Target, a DUF982 domain-containing protein from Rhizobium: MPNDAWDAPVNVSFPHLDRQIVSGPFEAMTCLTDRWPNMSGLKFLRARMACKAALDGRLPAHDARAVFIEAVDEAGGRTH

Starting antibody Fv: VH: DVQLQESGPSLVKPSQTLSLTCSVTGDSVTSGAWSWIRKFPGNRLEYMGFVDPGGGTNYNPSLKSRISITRDTSKNQYYLDLNSVTTEDTATYYCANQSMDYWGQGTLVTVSA VL: DIVLTQSPATLSVTPGNSVSLSCRASQSIGSSLHWYQQKSHESPRLLIKYARYLYSGIPSRFSGSGSGTDFTLSINSVETEDFGMYFCQQDEILPSTFGGGTKLEIK

Modelled complex:
């Protein structure tokens, strides 16, 4: 795991996908790249930007977590 | 885990449509984002495009008028169609997920009269 | 399109020595630069994601660094199985593009 992992991972479920555990910005980018149901929403774009910034060290990993959760909600997923 | 395998003809005539199939196992074709990449003679790689889980596509502009990527959920396959090929389309074609950590073995397609 | 320029084109090395491979982007791509190895008759193998994150299962002698336009793949103590082609790839700005490759060969 990258040392930028979130203190609390995000459990993500979409209607057509198995539940996924997203433990930090790296795993979030994987999800946003491979698993996102529709790659065109405003929160989706913000989440990609925030997670990339976190990976680059320009944004705290925790701030990217909040933005990622908003993107899951926009895409019709649920978080736990 | 996820496995990808290309299939299709190895020889295509100029002006025809190159059609390839990627068979996906270990994942659902509708749950992932899937790409086509090609490698020309001389080791030049070109990213061709992808289809996302919702069925949306994004194509390299250099191929936009000629390329189509589609899926068949019942067969768990996705496809490349490249129209109006020329000898310059001779390449090894790979399927891969969009993160490009899973690749097929590649299939050489030669375009020749 | 973003041009990725890899240098040198060919790098000859004696096993046990260390090497660095360069990839330079025509404009800033942040850290969205990924490294692949491809041996003869094989598919590309992901080594490094996002400039510096070692992919699962890749030996720790591989490492990556850089941000913006200048990126480096380093191999500490090259082993015989490391010879082959190395490609960088960016996906910050669509379309995704690849570098022209560096051939790592035995000296």
């Amino acid at each position: 795991m990258p040392n930028d992992a979130w203190d609390a991972p995000v459990n993500v479920s979409f209607p057509h996908l198995d539940r996924q555990i997203v433990s930090g910005p790296f795993e979030a980018m994987t999800c946003l790249t491979d698993r996102w149901p529709n790659m065109s929403g405003l929160k989706f774009l913000r989440a990609r930007m925030a997670c990339k910034a976190a990976l680059d060290g320009r944004l705290p990993a925790h701030d990217a977590r909040a933005v990622f959760i908003e993107a899951v909600d926009e895409a019709g997923g649920r978080t736990h | 885990d996820v496995q990808l395998q290309e299939s299709g003809p190895s020889l295509v005539k100029p002006s025809q449509t190159l059609s390839l199939t990627c068979s996906v196992t270990g994942d659902s074709v509708t749950s992932g984002a899937w790409s086509w990449i090609r490698k020309f003679p001389g080791n030049r790689l070109e990213y061709m495009g992808f289809v996302d889980p919702g069925g949306g596509t994004n194509y390299n502009p250099s191929l936009k008028s000629r390329i189509s990527i589609t899926r068949d959920t019942s067969k768990n396959q996705y496809y490349l169609d490249l129209n109006s090929v020329t000898t310059e389309d001779t390449a090894t074609y790979y399927c891969a997920n969009q993160s490009m950590d899973y690749w097929g073995q590649g299939t050489l397609v030669t375009v020749s009269a | 399109d973003i041009v990725l320029t890899q240098s040198p084109a060919t790098l000859s090395v004696t096993p046990g020595n260390s090497v660095s491979l360069s990839c330079r982007a025509s404009q800033s791509i942040g850290s969205s630069l990924h490294w692949y190895q491809q041996k003869s008759h094989e598919s590309p193998r992901l080594l490094i994601k996002y400039a510096r994150y070692l992919y699962s299962g890749i030996p720790s002698r591989f490492s990556g660094s850089g941000s913006g336009t200048d990126f480096t793949l380093s191999i500490n103590s090259v082993e015989t199985e490391d010879f082959g082609m190395y490609f960088c790839q960016q996906d910050e700005i669509l379309p995704s593009t690849f570098g022209g490759g560096t051939k790592l060969e035995i000296k």

The site combines helical target residues, including F26, T33, D34, R35, K52, L55 and D56, with loop residues such as P37 and M39. The antibody's heavy chain sits around D34 to M39, and its light chain faces F26 and K52 to D56. Each chain is numbered sequentially. All structures and binding outcomes here come from computational prediction, not measurement.

## Heavy G54D, light R52Q

Problem: Heavy G54 (CDR-H2) and light R52 (CDR-L2) hydrogen-bond to the backbones of target P37 and L55, respectively. What do G54D and R52Q do?

Solution: Predicted binding is far weaker, with no reliable pose. The loop may need glycine's flexibility, but either substitution could be responsible.

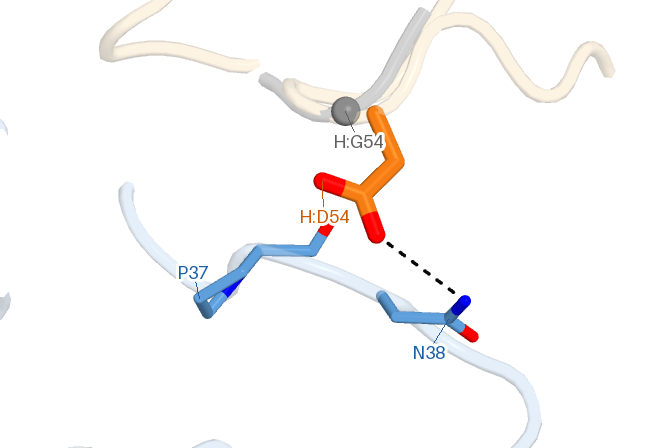
Heavy G54D beside target P37 and N38, with the old side chain gray, the new orange and target residues blue. Here and below, any dashes link polar atoms that lie close in one sampled model; only those that persist from model to model count as bonds in the text.

## Heavy G32R, light Y53R

Problem: Heavy G32 (CDR-H1) grazes target D34 and R35, while light Y53 (CDR-L2) contacts target P2, F26 and L55 and hydrogen-bonds to D4. How do G32R and Y53R fare?

Solution: The modelled interface improves, making this mutant the current lead. Heavy R32 forms a salt bridge with D34 and lies against R35 despite their like charges. Light R53 still covers F26 and L55, and light R52 gains a salt bridge to target D56. Added positive charge plausibly suits these acidic surroundings, though neither substitution can be credited alone.

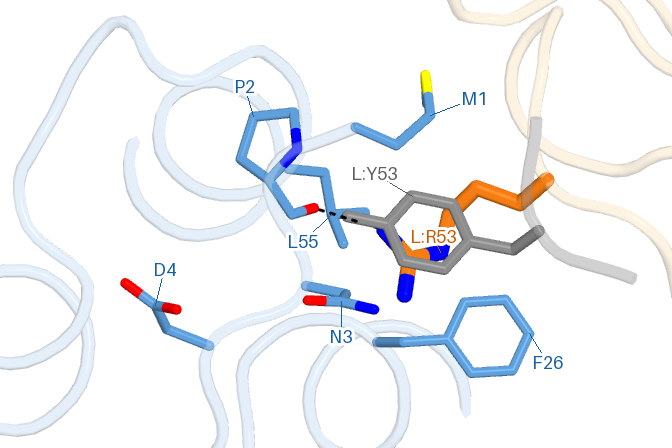
Light Y53R near target P2, D4, F26 and L55.

## Light R52K

Problem: Light R52 touches target M1 and pairs with D56. Can lysine stand in?

Solution: Predicted binding holds steady, and the current lead stays. The lysine keeps M1 but loses the salt bridge, which therefore seems dispensable.

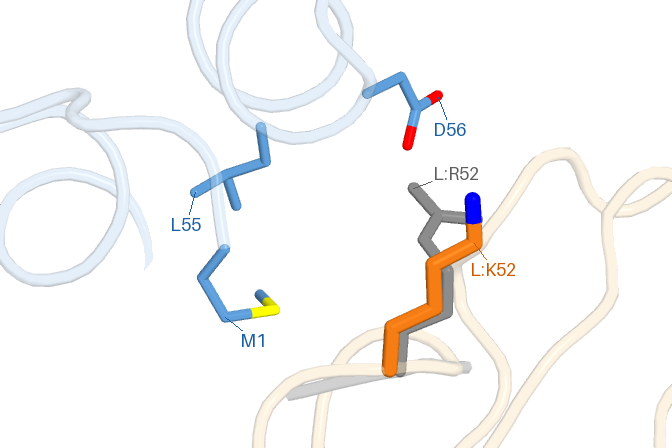
Light R52K with target M1, L55 and D56.

## Heavy N97Q, light S31Y

Problem: Heavy N97 (CDR-H3) hydrogen-bonds to target D34, and light S31 (CDR-L1) to target D56. What follows from N97Q with S31Y?

Solution: The pair is computed to be strongly unfavorable. Heavy Q97 still bonds to D34, but light Y31 merely rests against D56. Heavy R32 loses its salt bridge and heavy S31 its bonds to target R35. Either larger side chain may crowd the interface.

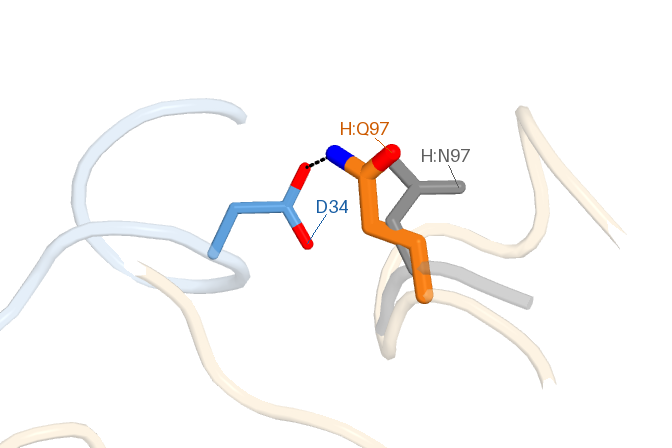
Heavy N97Q next to target D34.

## Light K49L

Problem: Light K49, a framework residue, only brushes target F26. What does leucine do here?

Solution: The modelled interface deteriorates sharply, leaving no dependable pose. So slight a contact does not explain this; lysine may support neighboring CDR-L2 or supply useful charge.

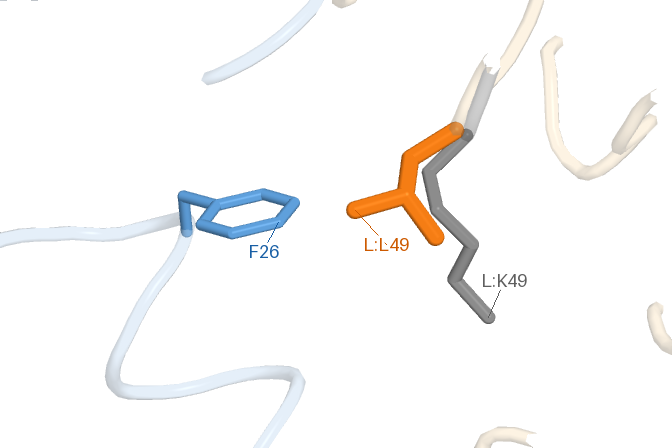
Light K49L overlaid on the current lead's pose, near target F26.

## Heavy A33G, light E92R

Problem: Heavy A33 (CDR-H1) nestles against target D34, bonding backbone to backbone, and light E92 (CDR-L3) forms a salt bridge with target K52. What about A33G with E92R?

Solution: Predicted binding is much weaker, and the antibody cannot be placed with confidence. Arginine could repel K52 and glycine could loosen CDR-H1, but their effects are not separated.

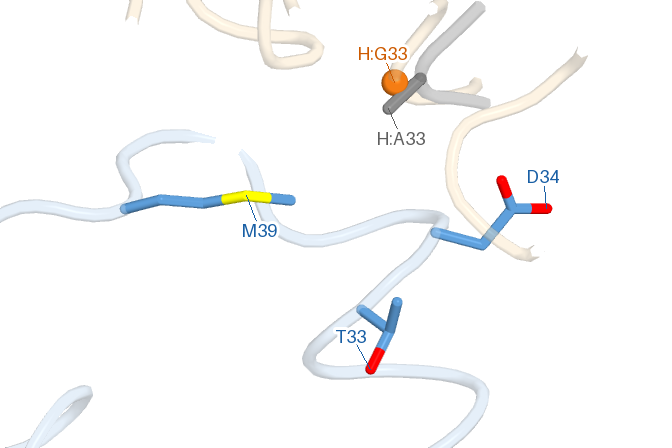
Heavy A33G among target T33, D34 and M39.

## Heavy R32N, heavy S99T

Problem: Heavy R32 pairs with target D34 and leans on R35, while heavy S99 (CDR-H3) bonds to D34 through backbone and side chain. How do R32N and S99T compare?

Solution: Together they are computed to be highly unfavorable, yielding no trustworthy pose. Altering both neighbors of D34 may unsettle this region, though neither is tested alone.

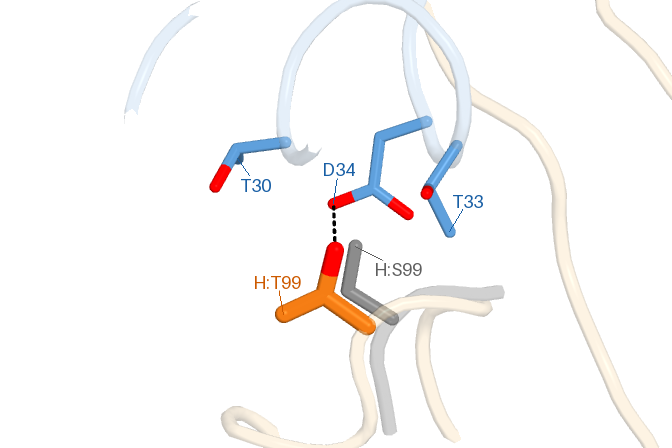
Heavy S99T near target T30, T33 and D34.

## Heavy S31T

Problem: Heavy S31 (CDR-H1) hydrogen-bonds to target R35 through backbone and side chain. What does S31T change?

Solution: The modelled interface is about as good as before. Threonine keeps these bonds, probably because it retains a hydroxyl, and adds contact with target L17. The current lead stays.

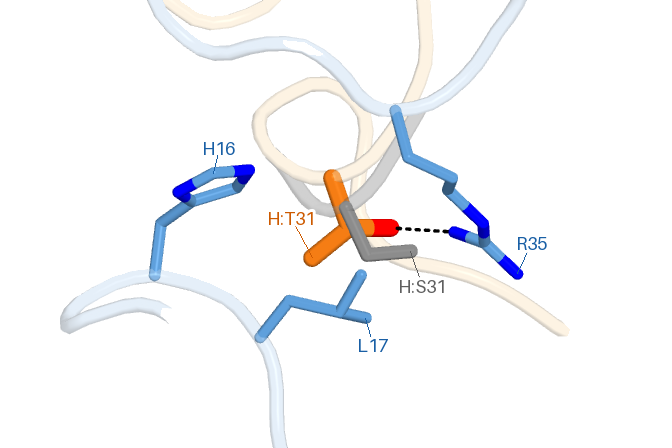
Heavy S31T with target H16, L17 and R35.

## Heavy F50Y, heavy S99V

Problem: Heavy F50 (CDR-H2) rests on target M39, and heavy S99 bonds to target D34. What is the effect of F50Y with S99V?

Solution: Predicted binding barely moves, so neither is kept. Tyrosine's ring still meets M39. Valine loses the side-chain bond but keeps the backbone one and touches target T30, T33 and D34, suggesting the hydroxyl is optional.

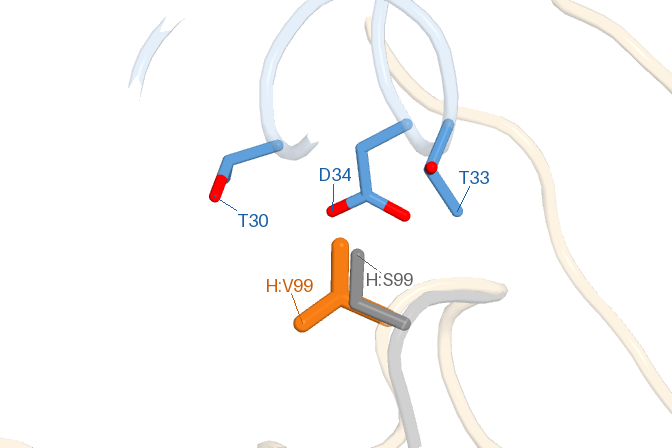
Heavy S99V beside target T30, T33 and D34.

## Heavy D27Y

Problem: Heavy D27 (CDR-H1) forms a salt bridge with target R35. How does tyrosine fare there?

Solution: The substitution is computed to be roughly neutral and is not kept. Tyrosine finds no stable contact, and the heavy S31 bonds to R35 and heavy R32 salt bridge also disappear. New contacts from heavy A33 and D52 to target M39 may compensate, or these polar links may matter little.

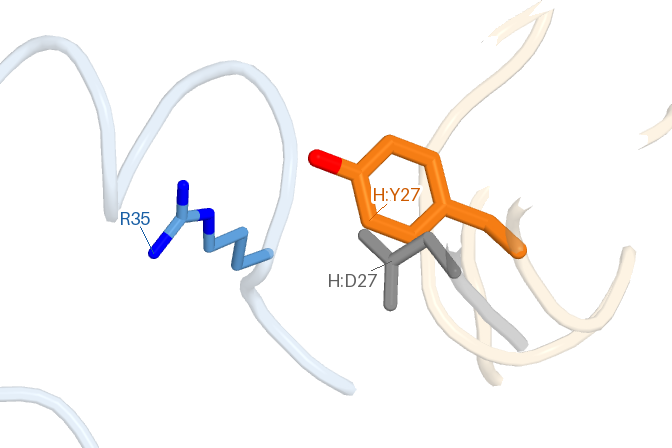
Heavy D27Y near target R35.

## Light Y50S

Problem: Light Y50 (CDR-L2) lies across target F26, M29 and L55. What happens with serine?

Solution: Predicted binding is weaker. Serine scarcely reaches F26, and although contacts shift elsewhere too, the likely cost is leaving this hydrophobic patch poorly covered.

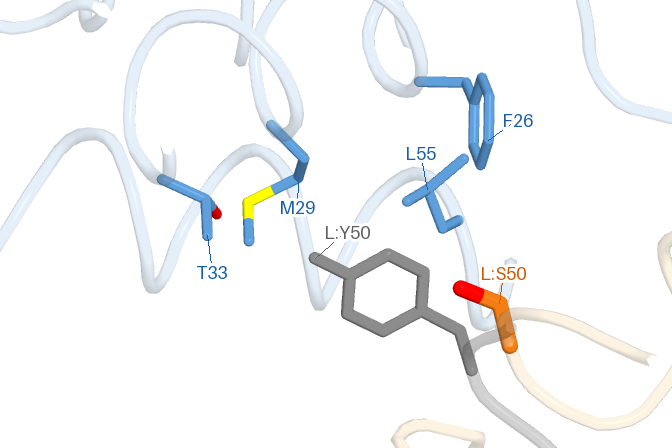
Light Y50S facing target F26, M29 and L55.

## Heavy A33Y

Problem: Heavy A33 sits against target D34 and bonds to its backbone. What does A33Y do?

Solution: The modelled interface deteriorates greatly. Tyrosine keeps the D34 contacts and adds packing and hydrogen bonds with target W36 and M39, while heavy S31 loses its bonds to target R35 and heavy D52 leaves M39. The ring may displace its neighbors, so more contacts need not mean a better fit.

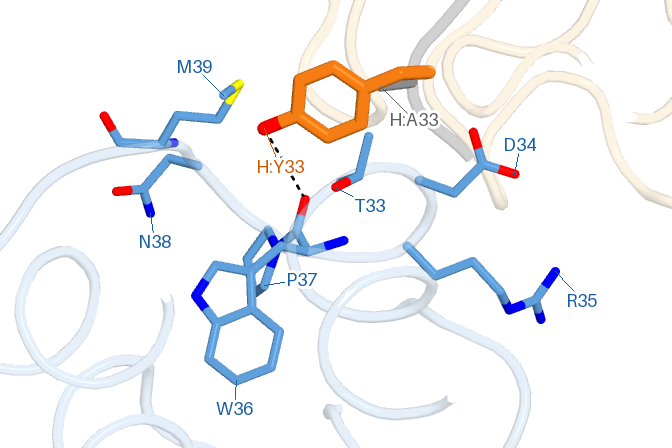
Heavy A33Y among target D34, R35, W36 and M39.

## Heavy S99A

Problem: Heavy S99 reaches target D34 with both its hydroxyl and its backbone. How does alanine compare?

Solution: Predicted binding is essentially unchanged, and serine stays. Like valine, alanine preserves the backbone bond, which appears to matter more than the hydroxyl.

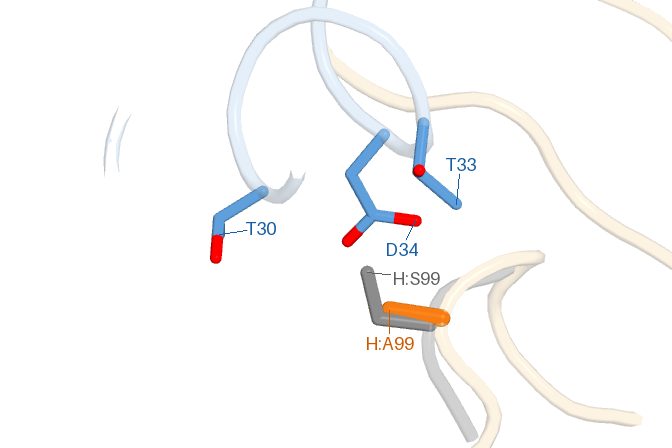
Heavy S99A with target T30, T33 and D34.

## Heavy D52P

Problem: Heavy D52 (CDR-H2) lies against target M39. What does proline bring?

Solution: Predicted binding is stronger, and this mutant becomes the current lead. Proline only grazes target W36, P37 and M39, while heavy R32 gains packing against target D34. Contacts explain little here; stiffening the loop or removing a charge beside nonpolar residues may help.

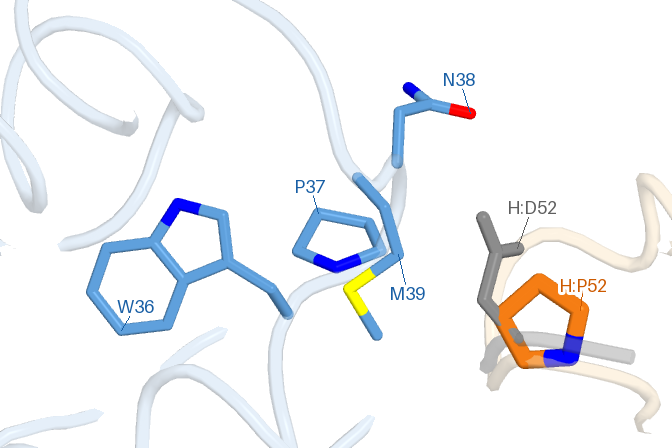
Heavy D52P beside target W36, P37 and M39.

## Heavy Q98L

Problem: Heavy Q98 (CDR-H3) touches target T33, and its backbone bonds to D34. Does Q98L matter?

Solution: The modelled interface is no better or worse, so the current lead stands. Leucine keeps both contacts, suggesting glutamine's amide is unnecessary.

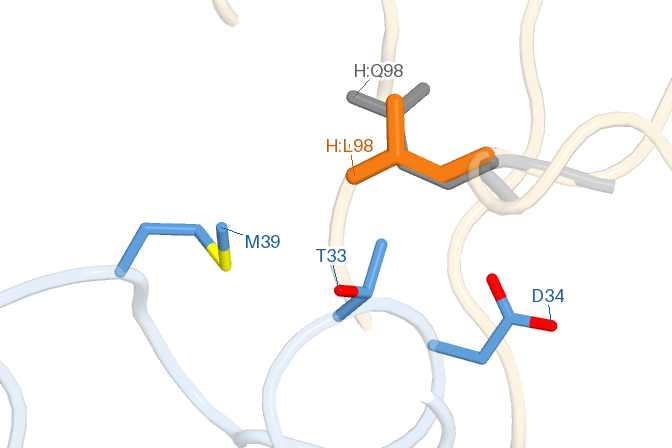
Heavy Q98L near target T33, D34 and M39.

## Heavy P53V, heavy Q98L

Problem: Heavy P53 (CDR-H2) contacts target H16, R35 and W36, and heavy Q98 meets target T33 and D34. What about P53V with Q98L?

Solution: The combination is computed to be about neutral and is set aside. Valine lies against target R35 and P37, and leucine additionally reaches M39. One set of packing contacts apparently replaces another.

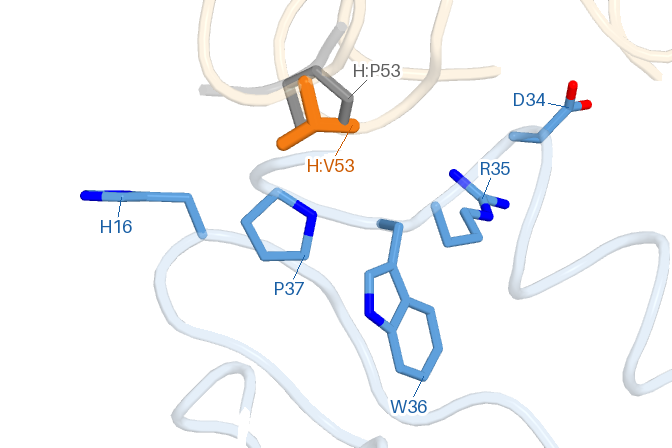
Heavy P53V with target H16, R35, W36 and P37.

## Light G30Y

Problem: Light G30 (CDR-L1) has no persistent target contact. What does tyrosine do there?

Solution: Predicted binding stays level, and glycine is retained. Tyrosine makes no lasting contact either, probably because the position lies too far from the target.

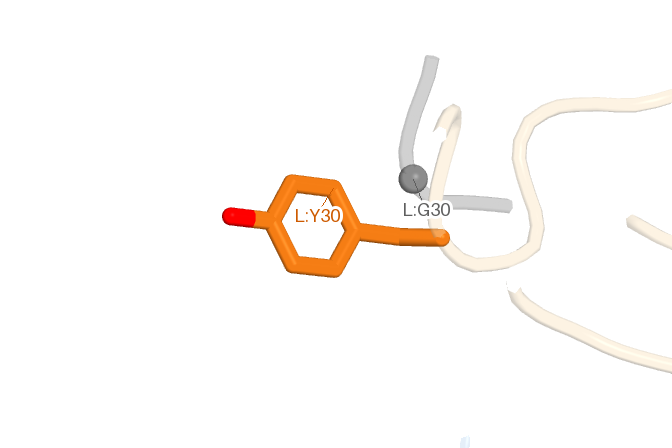
Light G30Y, with no target residue close enough to draw.

## The overall best

The best design carries heavy G32R, heavy D52P and light Y53R: VH: DVQLQESGPSLVKPSQTLSLTCSVTGDSVTSRAWSWIRKFPGNRLEYMGFVPPGGGTNYNPSLKSRISITRDTSKNQYYLDLNSVTTEDTATYYCANQSMDYWGQGTLVTVSA VL: DIVLTQSPATLSVTPGNSVSLSCRASQSIGSSLHWYQQKSHESPRLLIKYARRLYSGIPSRFSGSGSGTDFTLSINSVETEDFGMYFCQQDEILPSTFGGGTKLEIK

Its predicted binding is far stronger than that of the start, and its interface is modelled with confidence. In this model, light R53 also forms a salt bridge with target D4.

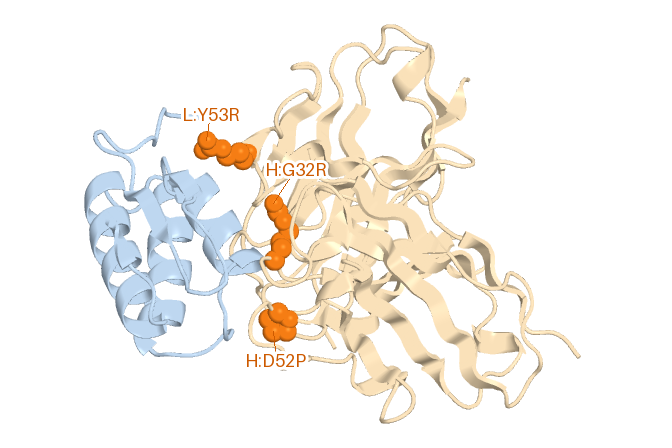
The final complex, with the target pale blue, the binder pale orange and side chains that differ from the start as orange spheres.

## What this target wants

On the heavy side, the predictions favor surrounding target D34 with hydrogen bonds from N97 and the backbones of heavy 33, 98 and 99. They favor alanine at heavy 33 and proline at heavy 52, while heavy 27, 31, 98 and 99 tolerate some variation.

On the light side, they favor a large aromatic side chain at position 50 over target F26, M29 and L55, and keeping lysine at 49. Arginines at heavy 32 and light 53, near target D34 and D4, are favored as a pair.

The predictions argue against bulk at heavy 33, a small residue at light 50 and leucine at light 49. With less certainty, since these changed only in pairs, they favor retaining heavy G54 and N97, light S31, and the acidic light E92 opposite target K52.